The target was an ester cyclase from Anaerolineae.

Target sequence: MSIESNKAVVRRFREALAAGDVDEAFAVFAPDAVIHMGSAPEPLGMEGFKQMGQLLLSAFSGSSSTVEAMIAEGDLVVSRITFRGTHTGDLMGIPPTGKSVAMSEIIIDRVVEGQIVESWRLFDQMAMMQQLGLIPTPDRAG

Starting binder, a minibinder of 86 residues: SLYLLTDPKQQRILFILFSAQFSLMLSPAAVEILKKLIRAVVEHGLTEEDLEEARREAEEKVKDDDPEAYRKLMKVLDAVERELNQ

Here is the predicted structure of the unmutated complex.
């Protein structure tokens, strides 16, 4: 598959999510896809990945994602994403803070035969905790 | 009410617990224990008593029902204890 075709697969996932077509979004992934979340010692399968998505929807109101950049080489597609939302629900034990977040995420997707078969996802957890008011922002350099 | 975490030890504990959710997401009982610990961290900072309670709950609610999740959860609690005691 071409790198442009692989990018189109990843864009289809992002567009389906933006449209609220959750079933269509997850159909872009192979049924046995492997999802690596940051430094977590074990990856998620599709059941766990779907539960993570439901957690984010319940924790954040008015959420959206912007694709800031997308590049591809071979079977890999890299996306730089900004996730935005307002923290109005329970977030893994963190009570709602009412604060808005804008968080960077880097995603590497491996695409085979038009499906995402493996994904490495890293989001800026420190920035999230600082924006929620839980961890101090360090002194600014500028 | 927000509790600002200025103690680096508590910050590291928060990140350990938050990351552990992804490994235990399919165990509702383990997730509930992790949520209680995260809530304790952000409300008043995690104590030895909070950790002892989490160990008791893991044995009561997770061990027999999901031994693999129990093993993973106990490794997480051990890591938290090491951070707490540094």

All structures and binding outcomes described here came from a computational model, and none was measured.

The first variant changed the binder's leucine 26 to phenylalanine and lysine 72 to tyrosine, and its predicted effect was negative. Leu26, in the loop after helix 1, had rested against target Glu47 and Gly48, whereas the larger ring only grazed target Gln51. In helix 4, Tyr72 lay against target Pro41 but lacked the charge for the salt bridge that Lys72 had made with target Glu42. Either loss could have mattered, and the starting design remained the current lead.

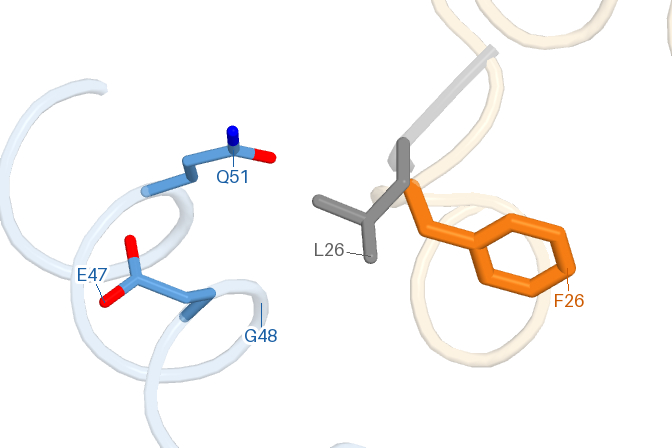
Leucine 26 to phenylalanine near target Glu47, Gly48 and Gln51, with the old side chain in gray, the new one in orange and target residues in blue. Dashes in these pictures mark polar contacts in a single prediction; only those that persist from model to model count as bonds in the text.

Changing leucine 4 to glycine and arginine 39 to isoleucine made the binder much less likely to bind, by the model. Leu4, in the binder's N-terminal loop, had covered target Leu134, Ile135 and Pro136. Glycine made backbone hydrogen bonds to target Gly133 and Leu134 but had no side chain to bury. In helix 2, Ile39 touched target Gly93 and gave up the salt bridge between Arg39 and target Asp90. The variant thus lost both a hydrophobic contact and a charge pair, and their shares in the result could not be separated.

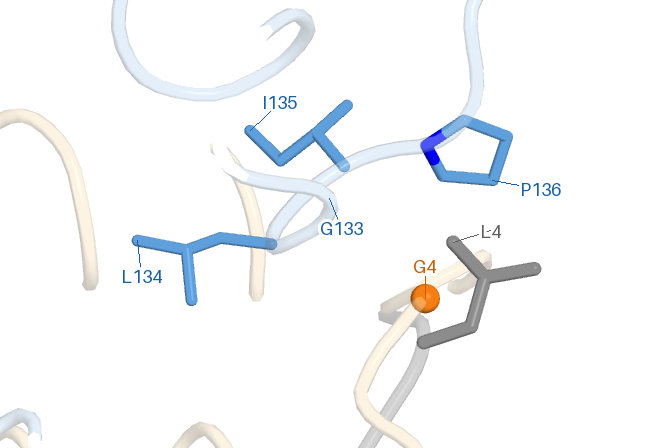
Leucine 4 to glycine, with target Gly133, Leu134, Ile135 and Pro136.

For glutamine 11 to histidine, in helix 1, the predicted effect was negative. Both side chains lay against target Ile135, so the contacts did not explain the drop. A rigid ring may have suited that spot less well than a flexible glutamine.

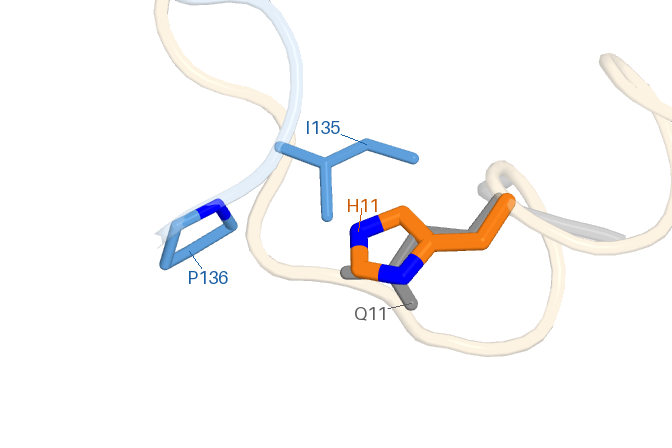
Glutamine 11 to histidine, with target Ile135 and Pro136.

Tyrosine 3 to phenylalanine, combined with phenylalanine 18 to leucine, left the predicted likelihood of binding about the same. Binder position 3 only brushed target Leu134 with either ring. Phe18, in helix 1, had sat in a hydrophobic patch formed by target Leu91, Met92, Ile94, Met128 and Met129, and the smaller leucine kept hold of just Met92 and Met129. That nonpolar contact was apparently enough in this setting, but the edits were not carried forward.

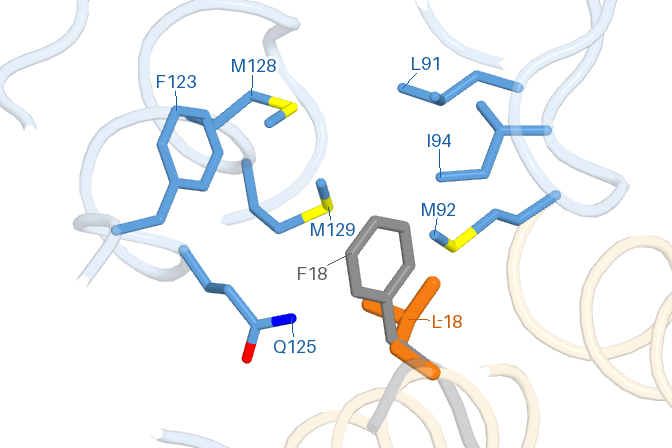
Phenylalanine 18 to leucine, with target residues including Leu91, Met92, Ile94, Met128 and Met129.

With leucine 4 changed to tryptophan, the model judged the binder less likely to bind. Trp4 found no stable contact with the target, leaving the place on target Leu134, Ile135 and Pro136 that leucine had filled. The indole was probably too bulky to settle there, so a larger hydrophobic side chain did not mean more buried surface.

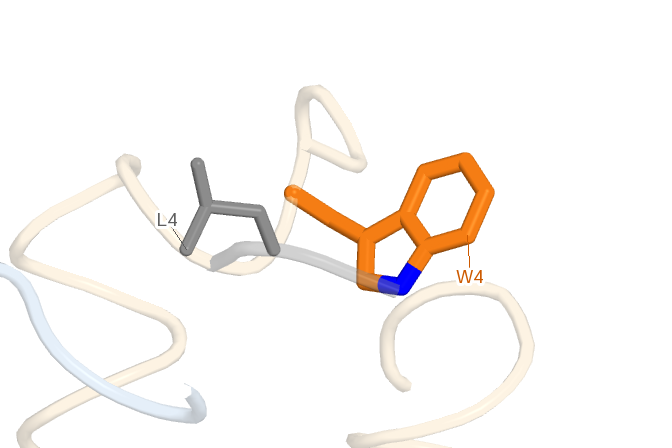
Leucine 4 to tryptophan, with the old binder laid onto the new pose and no target residue near enough to draw.

On its own, tyrosine 3 to phenylalanine had an essentially neutral predicted effect. The ring stayed at the fringe of target Leu134, and the missing hydroxyl seemed to make no difference. This suggested that the leucine at binder position 18 had also been close to neutral when the two were paired. Tyr3 was retained.

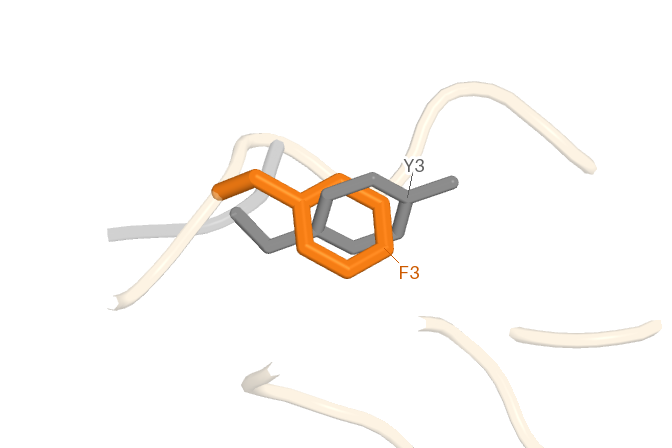
Tyrosine 3 to phenylalanine, with no target residue within drawing range.

The predicted effect of lysine 35 to tyrosine, in helix 2, was negative. Tyrosine still lay across target Met92 and Gly93, but it could not replace the lysine's salt bridge to target Asp90. Binder Gln21 also lost its hydrogen bond to the backbone of target Met92. Lysine plausibly suited this loop because it offered a nonpolar stem for the loop's surface and a positive tip for its aspartate.

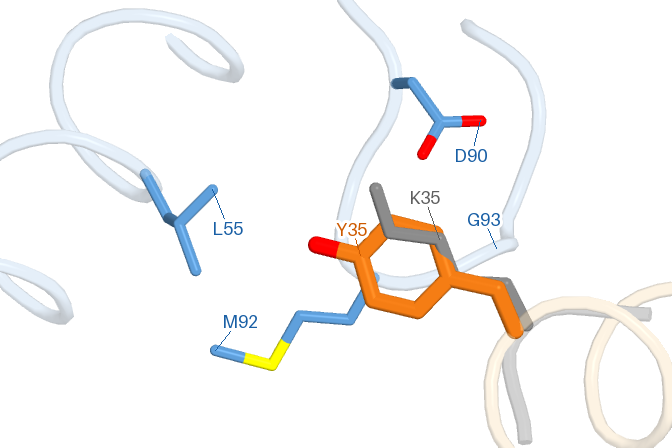
Lysine 35 to tyrosine, with target Leu55, Asp90, Met92 and Gly93.

A variant carrying leucine 4 to isoleucine and phenylalanine 18 to histidine was less likely to bind, by the model. Ile4, branched closer to the backbone than leucine, reached only target Pro136. His18 touched target Gln125 and Met129 but left Leu91, Met92, Ile94 and Met128. A polar ring was probably a poor match for that oily patch, though the reduced contact at binder position 4 could equally have contributed.

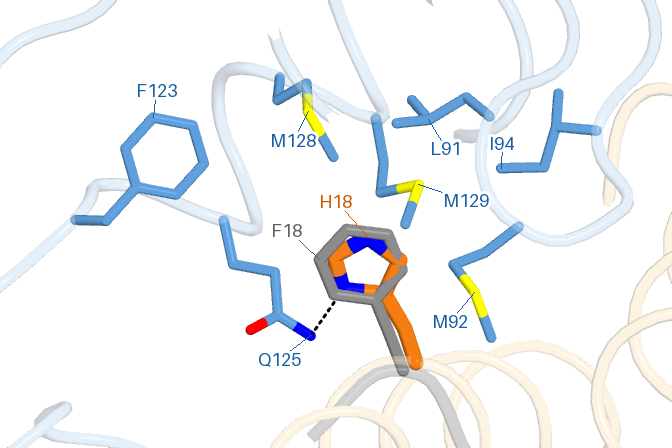
Phenylalanine 18 to histidine, with target residues including Leu91, Met92, Gln125, Met128 and Met129.

Leucine 14 to phenylalanine together with leucine 26 to methionine had a negative predicted effect. In helix 1, Phe14 kept the leucine's contact with target Met129 and extended to target Ile94, while binder Phe18 lost its contacts with both. The new ring may therefore have crowded its neighbour on the next helical turn. Met26 stayed on target Glu47 but came away from Gly48, and neither edit could be singled out as the cause.

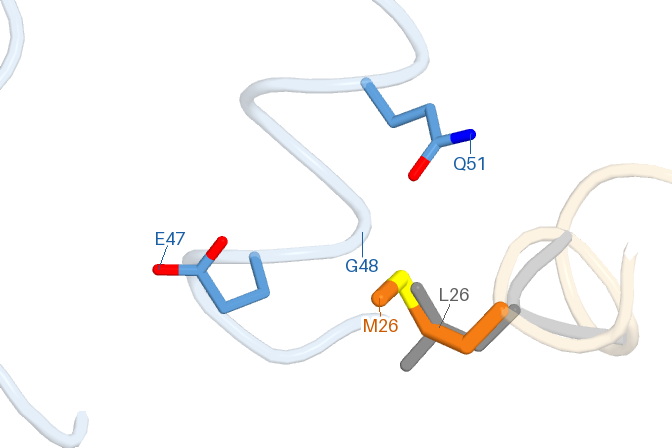
Leucine 26 to methionine, with target Glu47, Gly48 and Gln51.

When leucine 5 was changed to alanine and leucine 14 to valine, the predicted effect was strongly negative. Leu5 had made a backbone hydrogen bond with target Leu134, and Ala5 had no lasting contact at all. Alanine has the same backbone groups, so the leucine side chain may have helped hold the loop in position. The shorter Val14 scarcely reached target Met129. Binder Phe15 also slipped off Met129 and binder Leu4 off target Pro136, suggesting that the whole region had loosened.

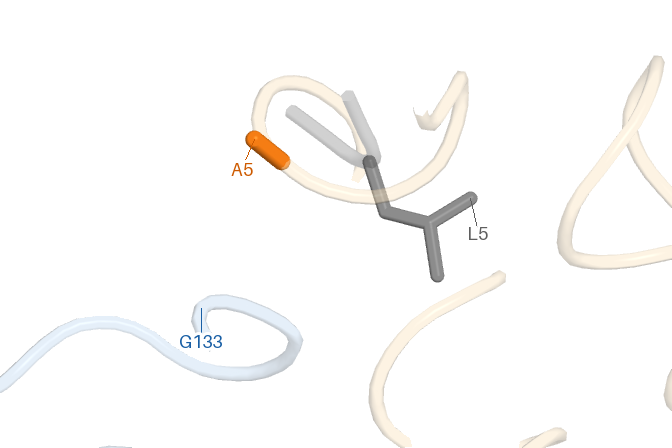
Leucine 5 to alanine near target Gly133, with the old binder laid onto the new pose.

Leucine 5 to isoleucine and phenylalanine 15 to leucine left the binder about as likely to bind as the current lead, by the model. Ile5 preserved the backbone hydrogen bond to target Leu134, consistent with a need for bulk at that position rather than for leucine itself. In helix 1, Leu15 stayed against target Gln125 and Met129 while giving up the ring's contacts with Met126 and Ile135, which seemed dispensable here. Neither edit was kept.

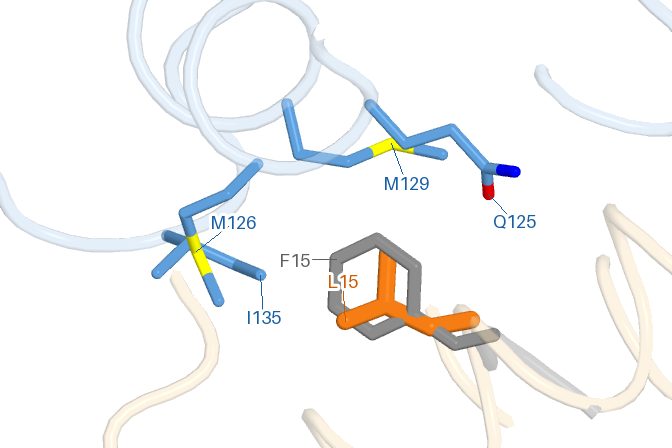
Phenylalanine 15 to leucine, with target Gln125, Met126, Met129 and Ile135.

For phenylalanine 22 to tyrosine, in helix 1, the predicted effect was positive. The ring remained against target Met37, Ala40 and Met52 but no longer touched Met92 or Phe123. Around it, binder Phe18 gained contact with target Gln125, binder Met25 with target Gly48 and binder Val31 with target Met92, while the backbone hydrogen bond from binder Gln21 was lost. No hydrogen bond was seen for the new hydroxyl, so the benefit may have come from a small change in how the binder sat. This variant became the current lead.

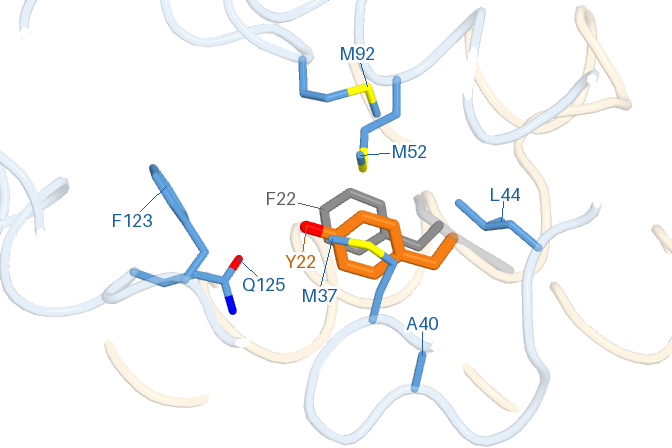
Phenylalanine 22 to tyrosine, with target residues including Met37, Ala40, Met52, Met92 and Phe123.

Leucine 14 to alanine made the current lead far less likely to bind, by the model. The methyl group hardly reached target Met129, and the loss spread along helix 1, with binder Phe15 leaving target Ile135 and binder Phe18 leaving Met129. As the only edit, it showed that Leu14 mattered more than its modest contact implied, probably because it supported the packing of the nearby rings. The earlier variant containing Val14 fitted the same explanation.

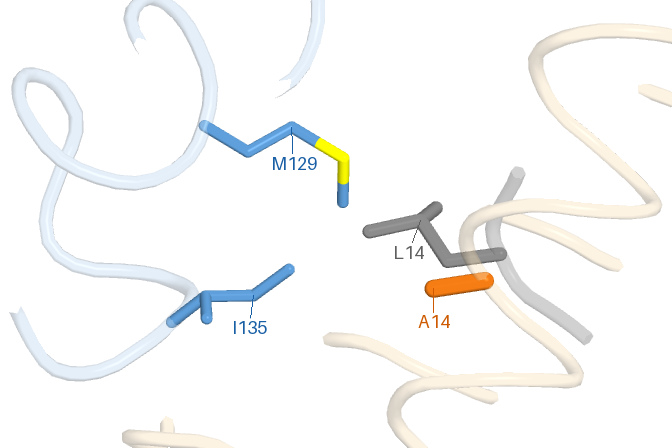
Leucine 14 to alanine, with target Met129 and Ile135.

Glutamine 11 to phenylalanine, paired with phenylalanine 18 to leucine, had a large negative predicted effect. Phe11 touched target Met126 as well as Ile135, but Leu18 retained only Met92 of the target patch, and binder Leu4 lost target Leu134. Leu18 had been tolerated earlier, when it still reached target Met129. The ring at binder position 11 may have disturbed the fit, or leucine may have served less well alongside Tyr22; the variant could not distinguish these possibilities.

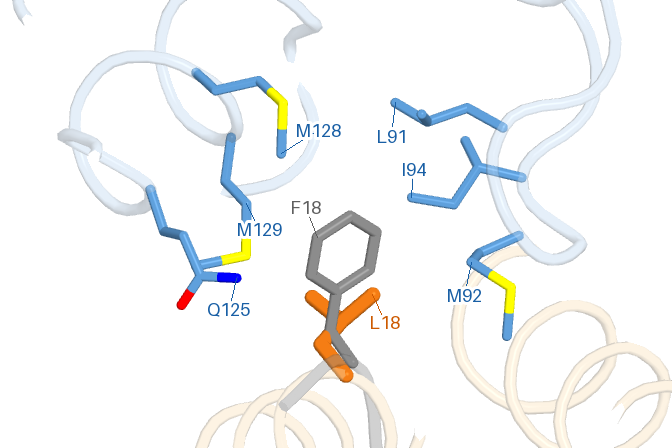
Phenylalanine 18 to leucine, with target Leu91, Met92, Ile94, Gln125, Met128 and Met129.

After serine 19 and serine 27 were both changed to asparagine, the binder was more likely to bind, by the model. Ser19, in helix 1, had only skimmed target Gln125, and the longer asparagine formed a hydrogen bond with it, a natural pairing between amides. Binder position 27, in the loop, had no consistent target contact before or after, and binder Phe18 lost its contact with target Ile94. The new hydrogen bond was the likeliest source of the gain, although neither edit was tested alone. Both were carried into the current lead, alongside Tyr22.

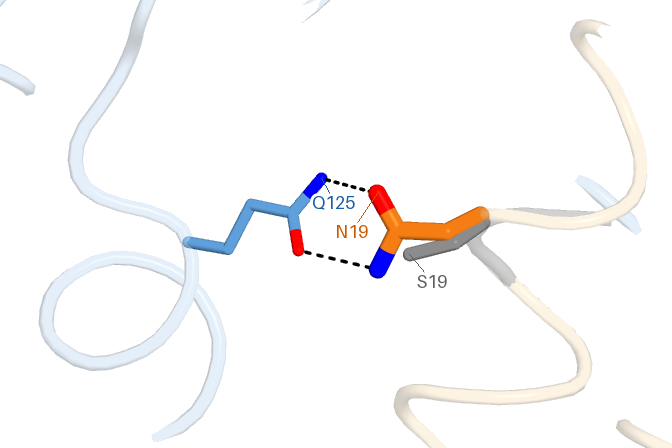
Serine 19 to asparagine, with target Gln125.

Threonine 6 to lysine brought no appreciable predicted change. Either residue in this part of the binder's N-terminal loop made only glancing contact with target Pro136, which offered no charge for a lysine to pair with. Thr6 stayed.

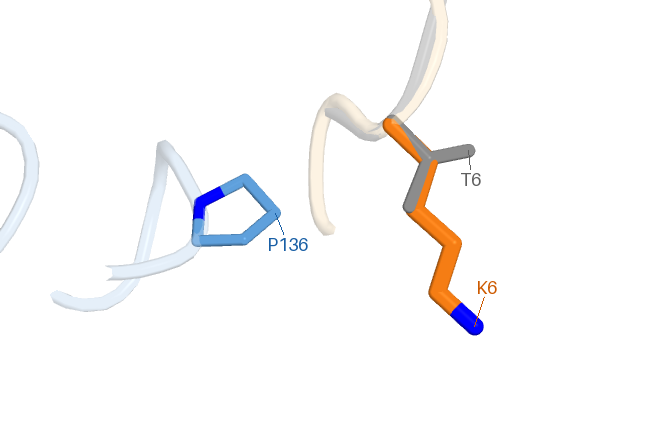
Threonine 6 to lysine, with target Pro136.

The predicted effect of glutamate 43 to threonine, in helix 2, was neutral. Glu43 had been at the very edge of target Pro95, and threonine made no persistent contact. So marginal a contact evidently contributed little, and the edit was not adopted.

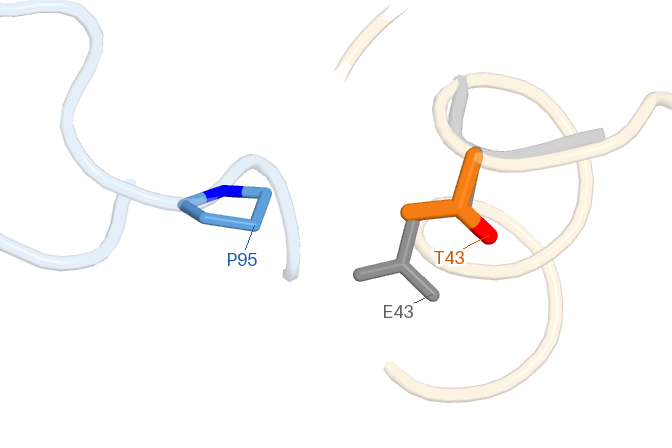
Glutamate 43 to threonine, with target Pro95.

The best design overall carried phenylalanine 22 to tyrosine, serine 19 to asparagine and serine 27 to asparagine. By the model, it was more likely to bind than the starting design, and its interface was predicted with confidence.

Final binder: SLYLLTDPKQQRILFILFNAQYSLMLNPAAVEILKKLIRAVVEHGLTEEDLEEARREAEEKVKDDDPEAYRKLMKVLDAVERELNQ

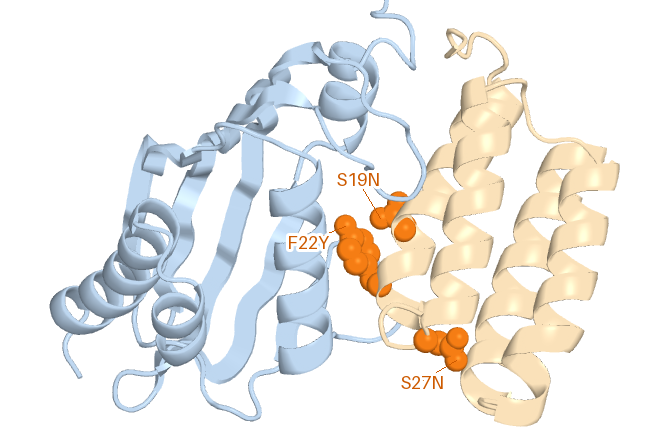
The whole final complex, with the target in pale blue, the binder in pale orange and the side chains that differ from the start as orange spheres.

Taken together, the predictions favored a binder whose helix 1 laid nonpolar side chains across the target's methionine-rich surface. Binder position 14 did best as leucine against target Met129, and position 22 as tyrosine against target Met37, Ala40 and Met52. Phenylalanines at binder positions 15 and 18 covered the area around target Met92, Gln125 and Met129, with leucine tolerated at 15 and only in one setting at 18. In the binder's N-terminal loop, the model favored leucine at 4 over target Leu134 to Pro136, and leucine or isoleucine at 5.

Around this core, the predictions favored binder Gln11 beside target Ile135, Leu26 beside target Glu47 and, probably, Asn19 as a partner for target Gln125. They also favored keeping positive side chains at binder positions 35 and 39, near target Asp90, and at 72, near target Glu42, although only 35 was tested alone and its salt bridge was absent from the final model. The edits to avoid, by the model, were shrinking Leu14, putting a ring at 4 or 11 and trading Lys35 for tyrosine. Glycine at 4, alanine at 5, histidine at 18 and rings at 14 or 26 were suspect on the evidence of paired edits, while the substitutions tried at the peripheral positions 3, 6 and 43 made little predicted difference.